A surface rich in lysine and arginine poses a chemical problem for a binder. These side chains are flexible and well solvated, so the cost of covering them must be repaid by charge pairing, hydrogen bonds or nonpolar packing. The site considered here, on a bacterial uroporphyrin-III methyltransferase, mixes such residues with acidic and hydrophobic ones across loops and helices.

Target sequence: MEILEKRIYEKAEKEDGFRILVDRLWPRGMKKEDAHIDLWAKEIAPSNELRKSYHGKEIDFEEFNAKYLKELNENPETEAFLNQIKKHKTITLMTCVKDITISEVPVLKVFLIKKLL

The starting design is a minibinder of 68 residues with two helices: SEEEIEARLGALYDEAERGEDEYDYRIENARSRAQLRAIRRRAEAYFETVLDRMLELQNAYIAAGGLQ

In silico complex, binder last:
């Protein structure tokens, strides 16, 4: 399985494979018919409380990383999500966040690598 | 209405973006640890309110048939 990372506002491409939006909020200005997503995994996204702490500058990325990994391991929806995506050869994790490197996407990617590869 | 909710969500996205830029600027230019702590407290309160409102409006939008 190949796991790619992309902003939702970038062009959808055939090479993206199964396209997964991992934000809890729907992307600003994105119409459903234009999003070309295969799965909106909002239940796997960081909790609203964790988002408040991170966006509110209470915690840094290192603490966000640890807390989100804990949420993923404890979330009852995680197993169903893993089962849903494991059959695809290529998946793309997508977010509306301008800087993907400080978003939830790289954290989720590492988690998926450990669980599925 | 669907258009009214969409406009309100857009306004909240704009508010969040302005706040994120403003608080990043204030943090970068803080001149003391005390000033930095005060800025972070205000950022936390600000984003807690904005993010809660956005989620409430999104849930209302979905309930009204949006994002179908």
């Amino acid at each position: 399985m190949e796991i790619l990372e992309k902003r939702i506002y970038e062009k959808a491409e055939k090479e993206d494979g199964f396209r997964i939006l991992v934000d809890r909020l729907w992307p600003r200005g994105m119409k459903k018919e234009d999003a070309h997503i295969d799965l909106w995994a909002k239940e796997i996204a960081p909790s609203n409380e964790l988002r408040k702490s991170y966006h509110g500058k209470e915690i840094d990325f290192e603490e966000f990383n640890a807390k989100y990994l804990k949420e993923l391991n404890e979330n009852p929806e995680t197993e169903a999500f893993l089962n849903q995506i494991k059959k695809h050869k290529t998946i793309t994790l997508m977010t509306c966040v301008k800087d993907i490197t400080i978003s939830e996407v790289p954290v989720l990617k590492v988690f998926l690598i450990k669980k599925l590869l | 209405s669907e258009e009214e909710i969409e406009a309100r969500l857009g306004a909240l996205y704009d508010e969040a973006e302005r706040g994120e830029d403003e608080y990043d600027y204030r943090i970068e230019n803080a001149r003391s640890r005390a000033q930095l702590r005060a800025i972070r407290r205000r950022a936390e309160a600000y984003f807690e309110t904005v993010l809660d409102r956005m989620l409430e409006l999104q849930n209302a939008y979905i309930a009204a048939g949006g994002l179908q």

All structures and outcomes described here are computed predictions that have not been checked by experiment. Each variant is made from, and compared with, the best design so far, called the baseline. Substitutions are always in the binder.

## Variant 1: Gln58→Thr

Gln58 lies in the second helix. Its partners are unknown, because the starting design cannot be placed reliably on the target. Threonine here is predicted to be deleterious, and the placement stays uncertain. A β-branched residue may suit the helix less well than glutamine.

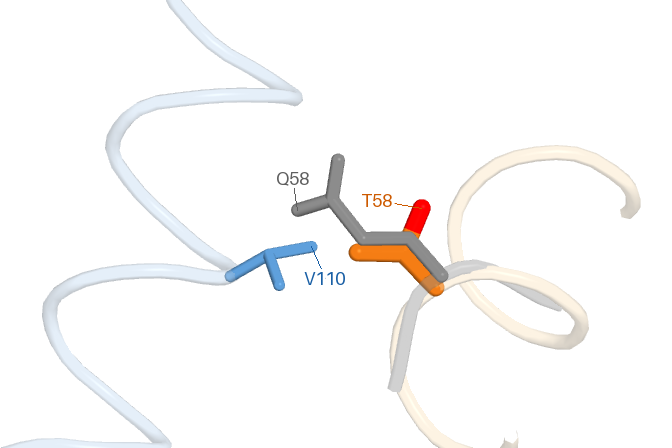
Gln58→Thr near target Val110, with the old binder overlaid on the new pose, the old side chain in gray, the new in orange and the target residue in blue. Dashes in these pictures mark polar contacts in a single prediction; the description keeps to bonds found in a majority of the models.

## Variant 2: Leu55→Lys

This substitution puts a charge in place of a second-helix leucine whose contacts are undefined. The variant is predicted to bind worse than the baseline. It also lacks a dependable binding mode, so the loss of useful nonpolar surface is only a possible cause.

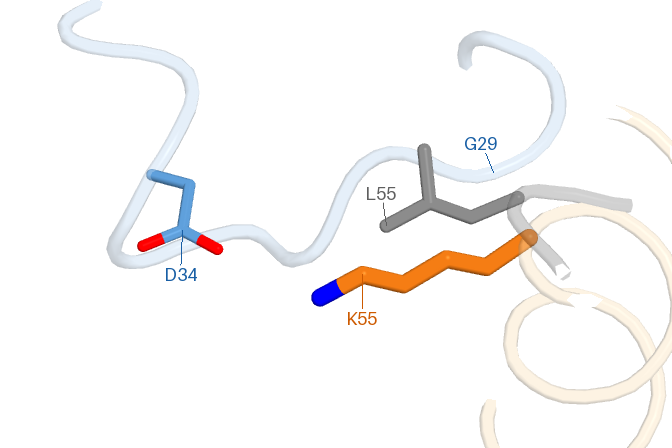
Leu55→Lys with target Gly29 and Asp34, the old binder superimposed on the new pose.

## Variant 3: Tyr13→Ser

Tyr13, in the first helix and without assignable partners, becomes a small polar residue. A weaker binder is expected. Serine keeps a hydroxyl but lacks the ring's bulk and reach, which may matter, although no reliable contacts are available to show it.

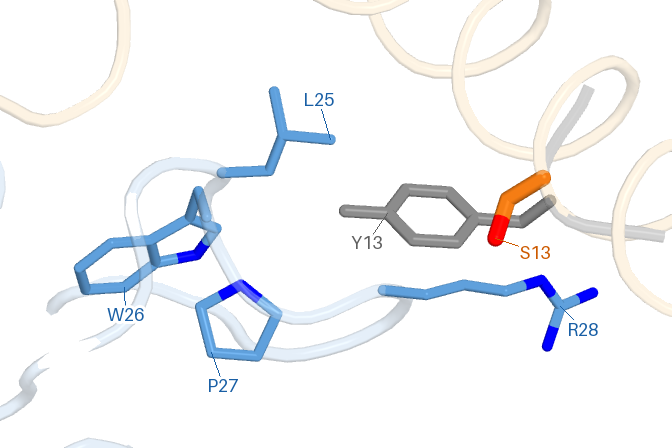
Tyr13→Ser beside target Leu25, Trp26, Pro27 and Arg28.

## Variant 4: Glu48→Tyr

An aromatic ring replaces the acid at position 48 in the second helix, where contacts are again unresolved. The change is predicted to be neutral. The binder's position remains unsettled, and the substitution is not kept.

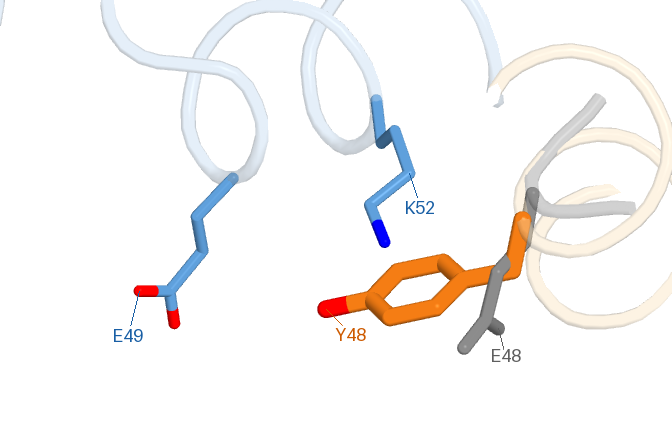
Glu48→Tyr with target Glu49 and Lys52.

## Variant 5: Gln58→Val

Gln58, still with no defined partner, becomes a small hydrophobic residue. This variant is predicted to bind worse, and it cannot be placed with confidence. Valine and threonine differ in polarity but are both short and β-branched, which suggests that length or helix preference matters here.

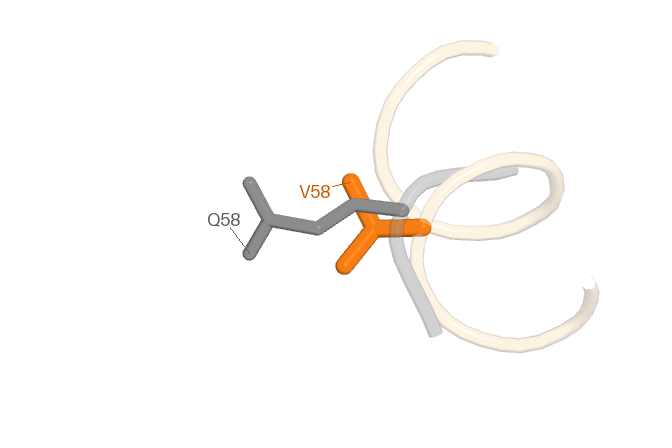
Gln58→Val with the old binder overlaid on the new pose and no target residue near enough to draw.

## Variant 6: Glu44→Tyr

Glu44, whose contacts are likewise unknown, sits one helical turn before Glu48. Replacing it with tyrosine is predicted to be strongly beneficial, and this variant becomes the baseline.

The binder now adopts a well-defined position, with Tyr44 resting against target Lys52, Ser53 and Glu58. The ring probably offers a broad surface to the hydrocarbon portions of these side chains. Removing a carboxylate may also relieve repulsion from target Glu58.

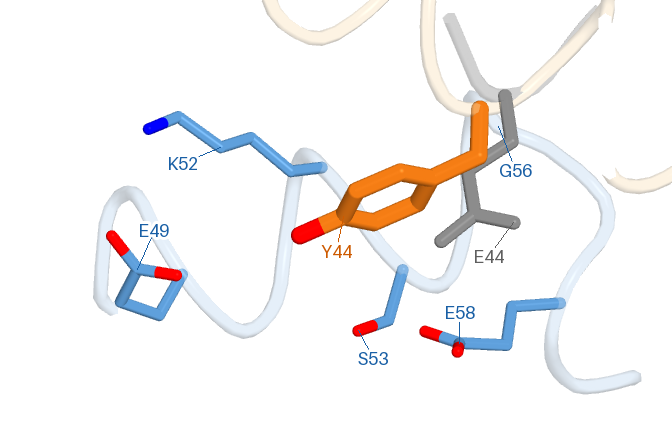
Glu44→Tyr among target Glu49, Lys52, Ser53, Gly56 and Glu58.

## Variant 7: Arg40→Glu

Arg40, in the second helix, only grazes target Gly56 and Lys57. Reversing its charge is expected to give a weaker binder. Glu40 makes the same marginal contacts, so they do not explain the result, and the nearby lysine is evidently not enough to favor an acid.

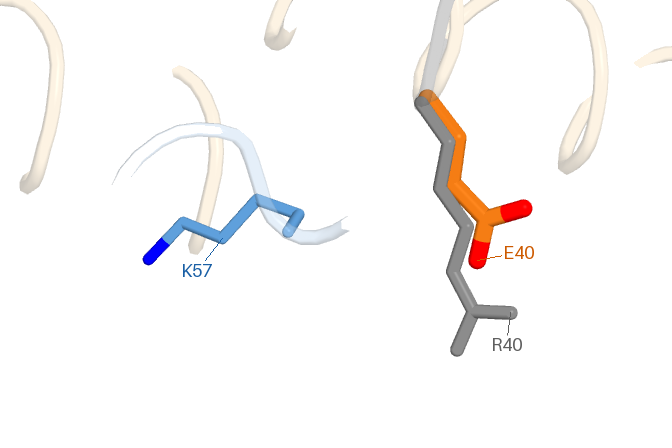
Arg40→Glu near target Lys57.

## Variant 8: Glu48→Asn

In the current baseline, Glu48 lies against target Lys52. Shortening it to asparagine is predicted to be deleterious. Asn48 still touches that lysine, but offers no complementary charge and is a poorer helix former. Tyrosine also removes the charge and is neutral, albeit in the starting design, so size or helix stability may matter more than charge alone.

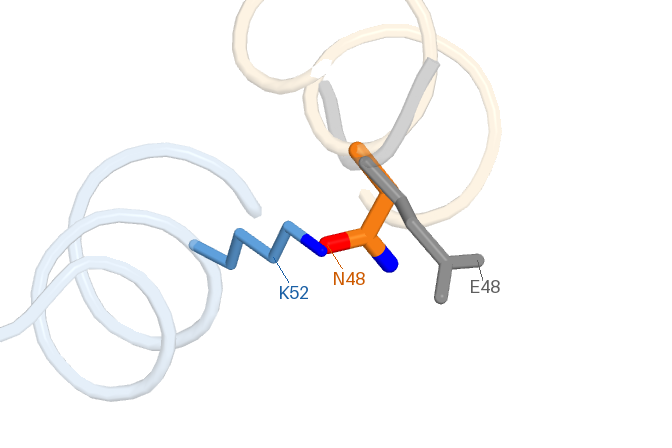
Glu48→Asn beside target Lys52.

## Variant 9: Gly10→Glu and Asp52→Ser

Gly10, in the first helix, makes only glancing contact with target Arg28. Asp52, in the second, forms a hydrogen bond to target Asn48 and a salt bridge with target Lys52. With both replaced, the design is predicted to bind far worse.

No reliable binding mode remains. Serine cannot preserve the salt bridge, and glutamate may crowd a space that glycine leaves open, but the two effects cannot be separated.

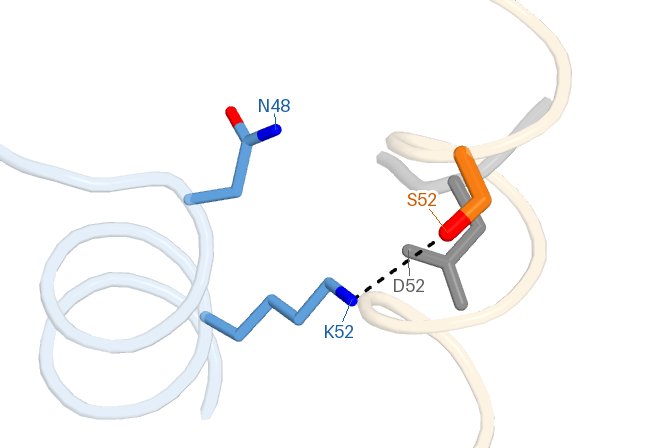
Asp52→Ser with target Asn48 and Lys52.

## Variant 10: Ile62→Ala and Leu67→Lys

Ile62, late in the second helix, contacts target Trp40, while Leu67 in the terminal loop lies against target Trp26 and Trp40. Together the substitutions are predicted to be strongly deleterious.

The binder loses its defined placement. Trimming one hydrophobic side chain and charging the other probably uncovers the tryptophans, though either change could dominate.

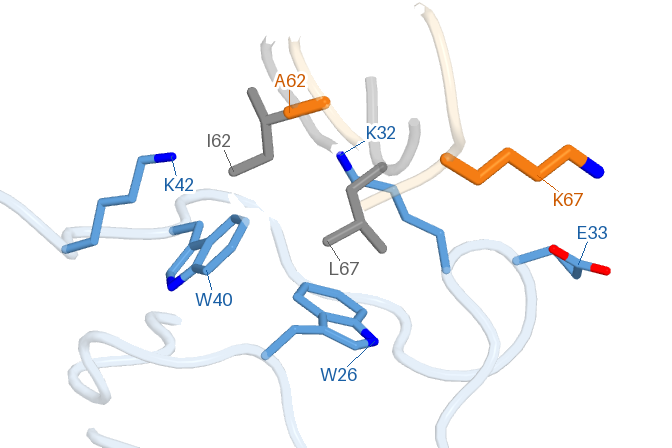
Ile62→Ala and Leu67→Lys near target Trp26, Lys32, Glu33, Trp40 and Lys42.

## Variant 11: Leu51→His

Leu51, in the second helix, nestles against target Arg51, Lys52 and His55. The histidine variant is expected to be a weaker binder.

His51 hydrogen-bonds to target Arg51 and still lies against it, but loses the other two partners. Binder Tyr44 shifts from target Lys52 to His55, and binder Asp24 and Ile27 release target Lys57. A new salt bridge from binder Glu48 to target Arg51 and contact between binder Leu55 and target Leu25 apparently do not compensate. The broad nonpolar fit of leucine seems to be worth more than the added polar bonds.

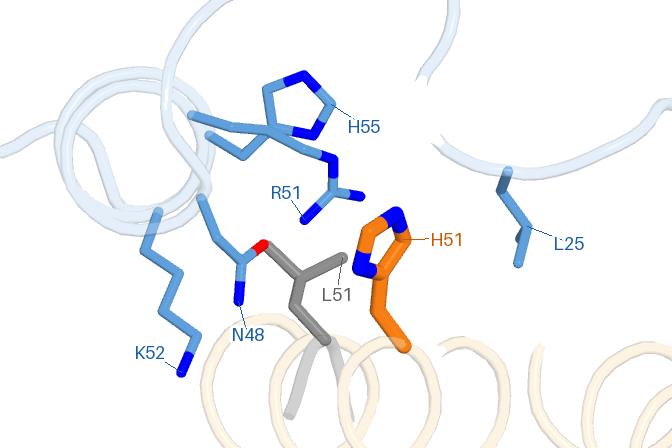
Leu51→His among target Leu25, Asn48, Arg51, Lys52 and His55.

## Variant 12: Tyr23→Asp

Tyr23 belongs to the first helix and has no persistent contact with the target. With aspartate in its place, the design is predicted to bind much worse and can no longer be positioned reliably. Direct contacts do not account for this. Tyrosine may support the binder's own fold, whereas aspartate is a weak helix former and adds charge to an already acidic stretch.

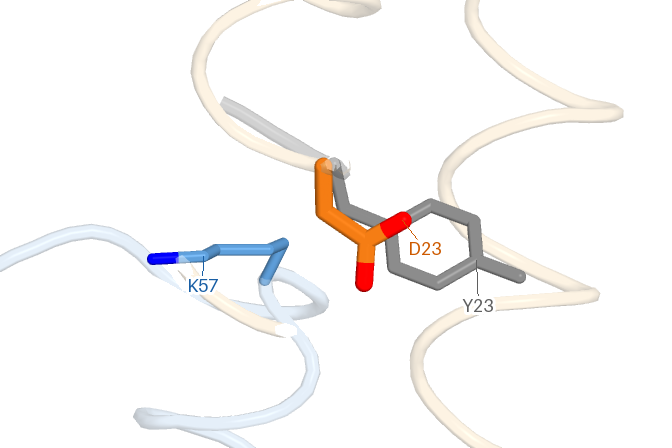
Tyr23→Asp with target Lys57.

## Variant 13: Glu20→Tyr and Leu67→Val

Glu20, in the first helix, hydrogen-bonds to target His55, and the loop residue Leu67 covers target Trp26 and Trp40. A much weaker binder is expected from this pair of substitutions, and the binding mode becomes uncertain. Tyrosine may disrupt the polar contact, or valine may be too short to span both tryptophans; neither is tested alone.

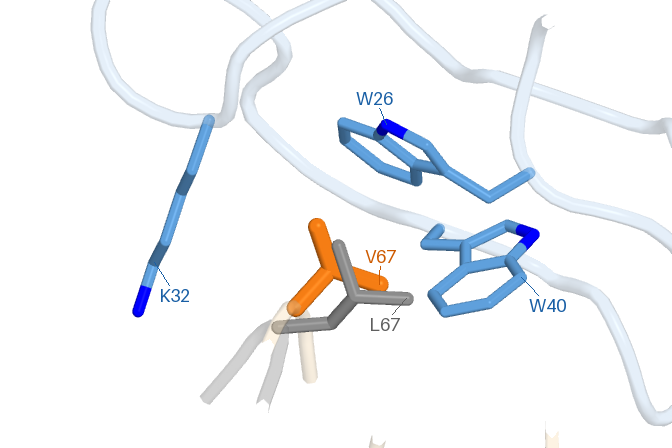
Leu67→Val near target Trp26, Lys32 and Trp40.

## Variant 14: Met54→Tyr

Met54, in the second helix, rests on target Leu25. Tyrosine at this position is predicted to be strongly deleterious.

Tyr54 keeps that contact and hydrogen-bonds to the backbone of target Trp26, while binder Tyr13 loses its own bond to that backbone and touches target Cys96. Binder Leu55 gains contact with target Leu25, but binder Leu51 parts from target His55. The rigid ring probably displaces neighbors that flexible methionine accommodates, so the new hydrogen bond merely replaces an existing one.

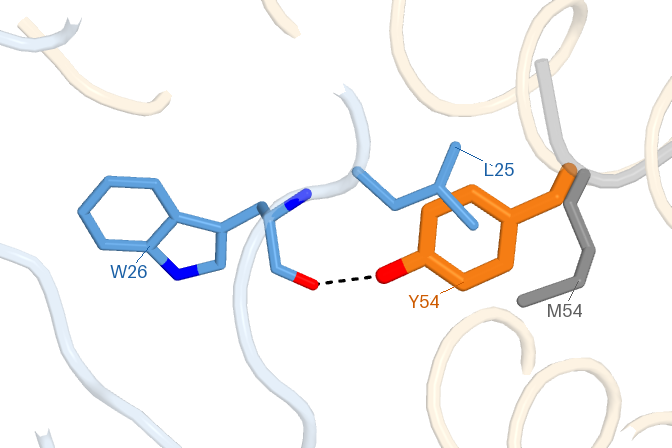
Met54→Tyr beside target Leu25 and Trp26.

## Variant 15: Glu6→Leu and Arg40→Lys

Glu6, early in the first helix, has no stable partner on the target, and Arg40 just brushes target Gly56 and Lys57. The double variant is predicted to bind better, and both substitutions enter the baseline.

Leu6 settles against target Met30 and Lys31, while Lys40 remains peripheral. Binder Glu2 now touches target Lys31 and hydrogen-bonds to the backbone of target Lys32, and binder Tyr44 reaches target Gly56. The new nonpolar packing makes Leu6 the more plausible contributor, but no variant isolates it.

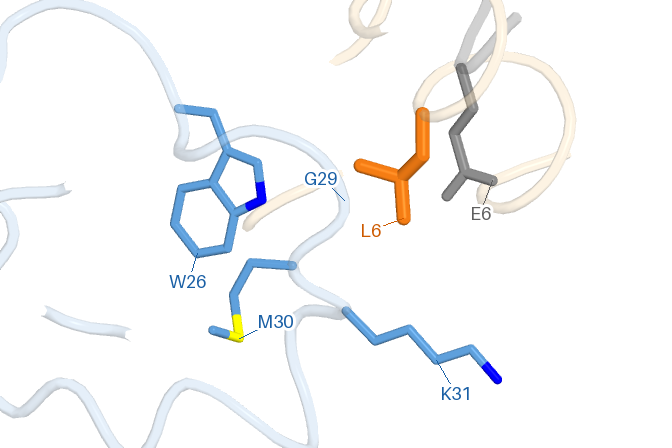
Glu6→Leu with target Trp26, Gly29, Met30 and Lys31.

## Variant 16: Leu67→Pro

Leu67 contacts target Trp26 and Trp40 from the terminal loop. Proline here is predicted to be neutral, so the baseline retains leucine.

Pro67 touches both tryptophans and also target Lys32. Binder Tyr61 meets target Trp26, and the backbones of binder Gly65 and Gln68 hydrogen-bond to target Lys32 and Lys42, respectively. At the other end of the chain, Glu2 loses its contacts and Leu6 leaves target Met30. These gains and losses may roughly cancel.

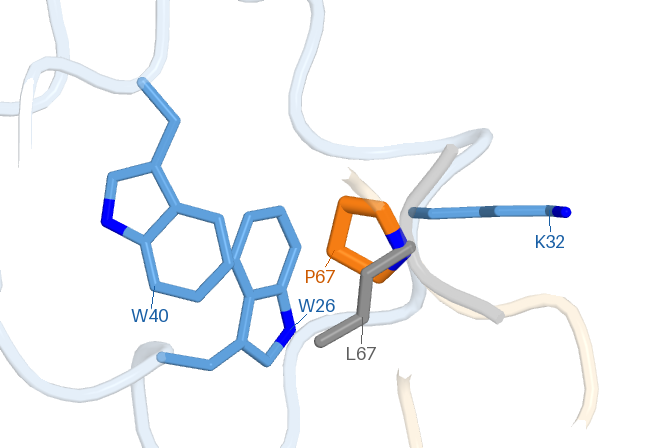
Leu67→Pro beside target Trp26, Lys32 and Trp40.

## Variant 17: Ile5→Phe

Ile5, in the first helix, makes no lasting contact with the target. The phenylalanine variant is expected to be a stronger binder and becomes the baseline.

Phe5 lies against target Trp26, and neighboring Leu6 extends its packing to target Gly29. The longer aromatic side chain probably reaches tryptophan surface that isoleucine cannot cover.

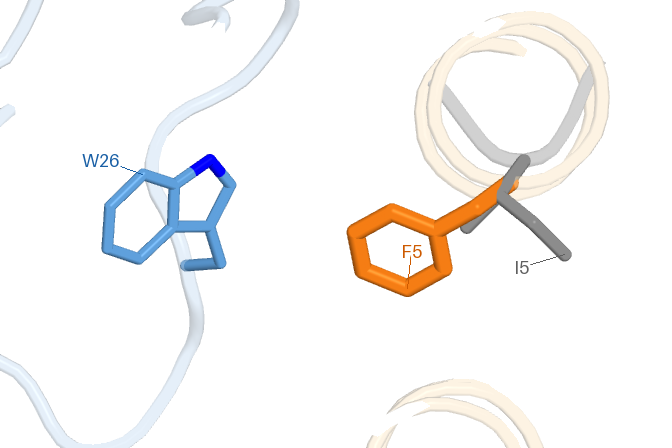
Ile5→Phe with target Trp26.

## Variant 18: Glu2→Lys

Glu2, at the start of the first helix, touches target Lys31 and hydrogen-bonds to the backbone of target Lys32. The charge reversal is predicted to be deleterious and is not carried forward.

Lys2 exchanges those contacts for a salt bridge with target Glu33, and binder Leu6 loses target Gly29. A salt bridge between flexible side chains may secure this end of the helix less well than a bond to the backbone.

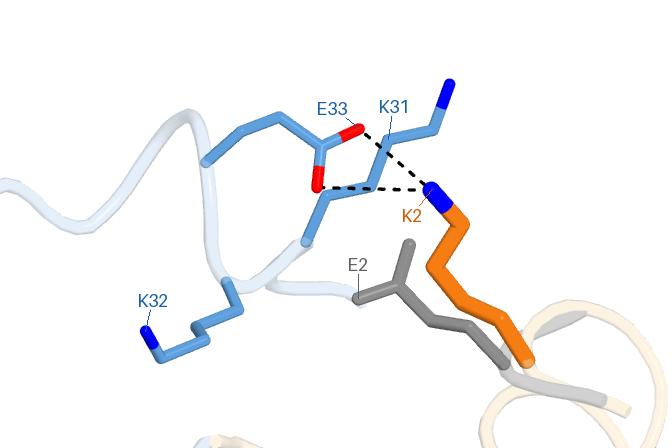
Glu2→Lys near target Lys31, Lys32 and Glu33.

## Overall design and interface preferences

The best design is variant 17, which carries Ile5→Phe, Glu6→Leu, Arg40→Lys and Glu44→Tyr. It is predicted to bind far better than the starting design, through a confidently modelled interface.

Final sequence: SEEEFLARLGALYDEAERGEDEYDYRIENARSRAQLRAIKRRAYAYFETVLDRMLELQNAYIAAGGLQ

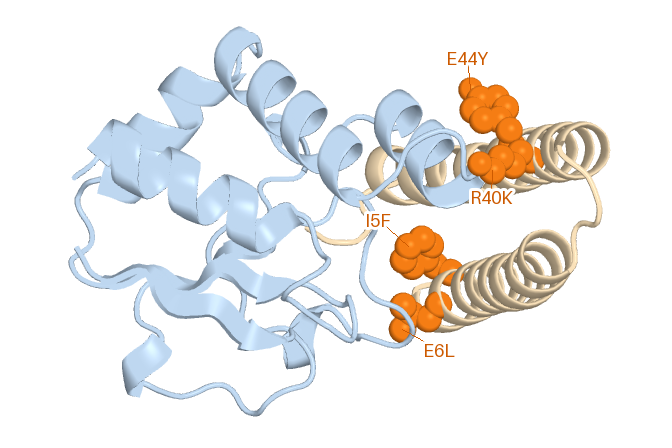
The final complex, with the target in pale blue, the binder in pale orange and the side chains that differ from the start as orange spheres.

The predictions favor nonpolar cover for the target's hydrophobic residues. Binder Phe5, Leu9 and Leu67 surround target Trp26, binder Ile62 and Leu67 cover target Trp40, and binder Met54 and Leu55 meet target Leu25. Leucine at position 6 extends this surface to target Met30, and position 67 also accepts proline. Around target Lys52, the preference is for a ring such as tyrosine at binder position 44, the largest predicted gain, and for leucine at position 51.

Polar contacts complete the modelled interface. Binder Tyr13 and Gln58 hydrogen-bond to the backbone of target Trp26, which may explain why shorter residues are disfavored at both positions. Binder acids meet the target's basic residues: Asp14 and Glu17 pair with Arg28, Glu20 and Asp24 with Lys57, and Asp52 with Lys52, although none of these is tested alone. Glutamate is also preferred to lysine at position 2 and to asparagine at position 48.

The predictions disfavor shrinking or charging the hydrophobic contacts, placing a bulky ring at position 54, and introducing acids at positions 23 or 40, even though these two have little contact with the target. They favor side chains that add packing while leaving neighboring contacts intact over those that gain a hydrogen bond or salt bridge at their neighbors' expense.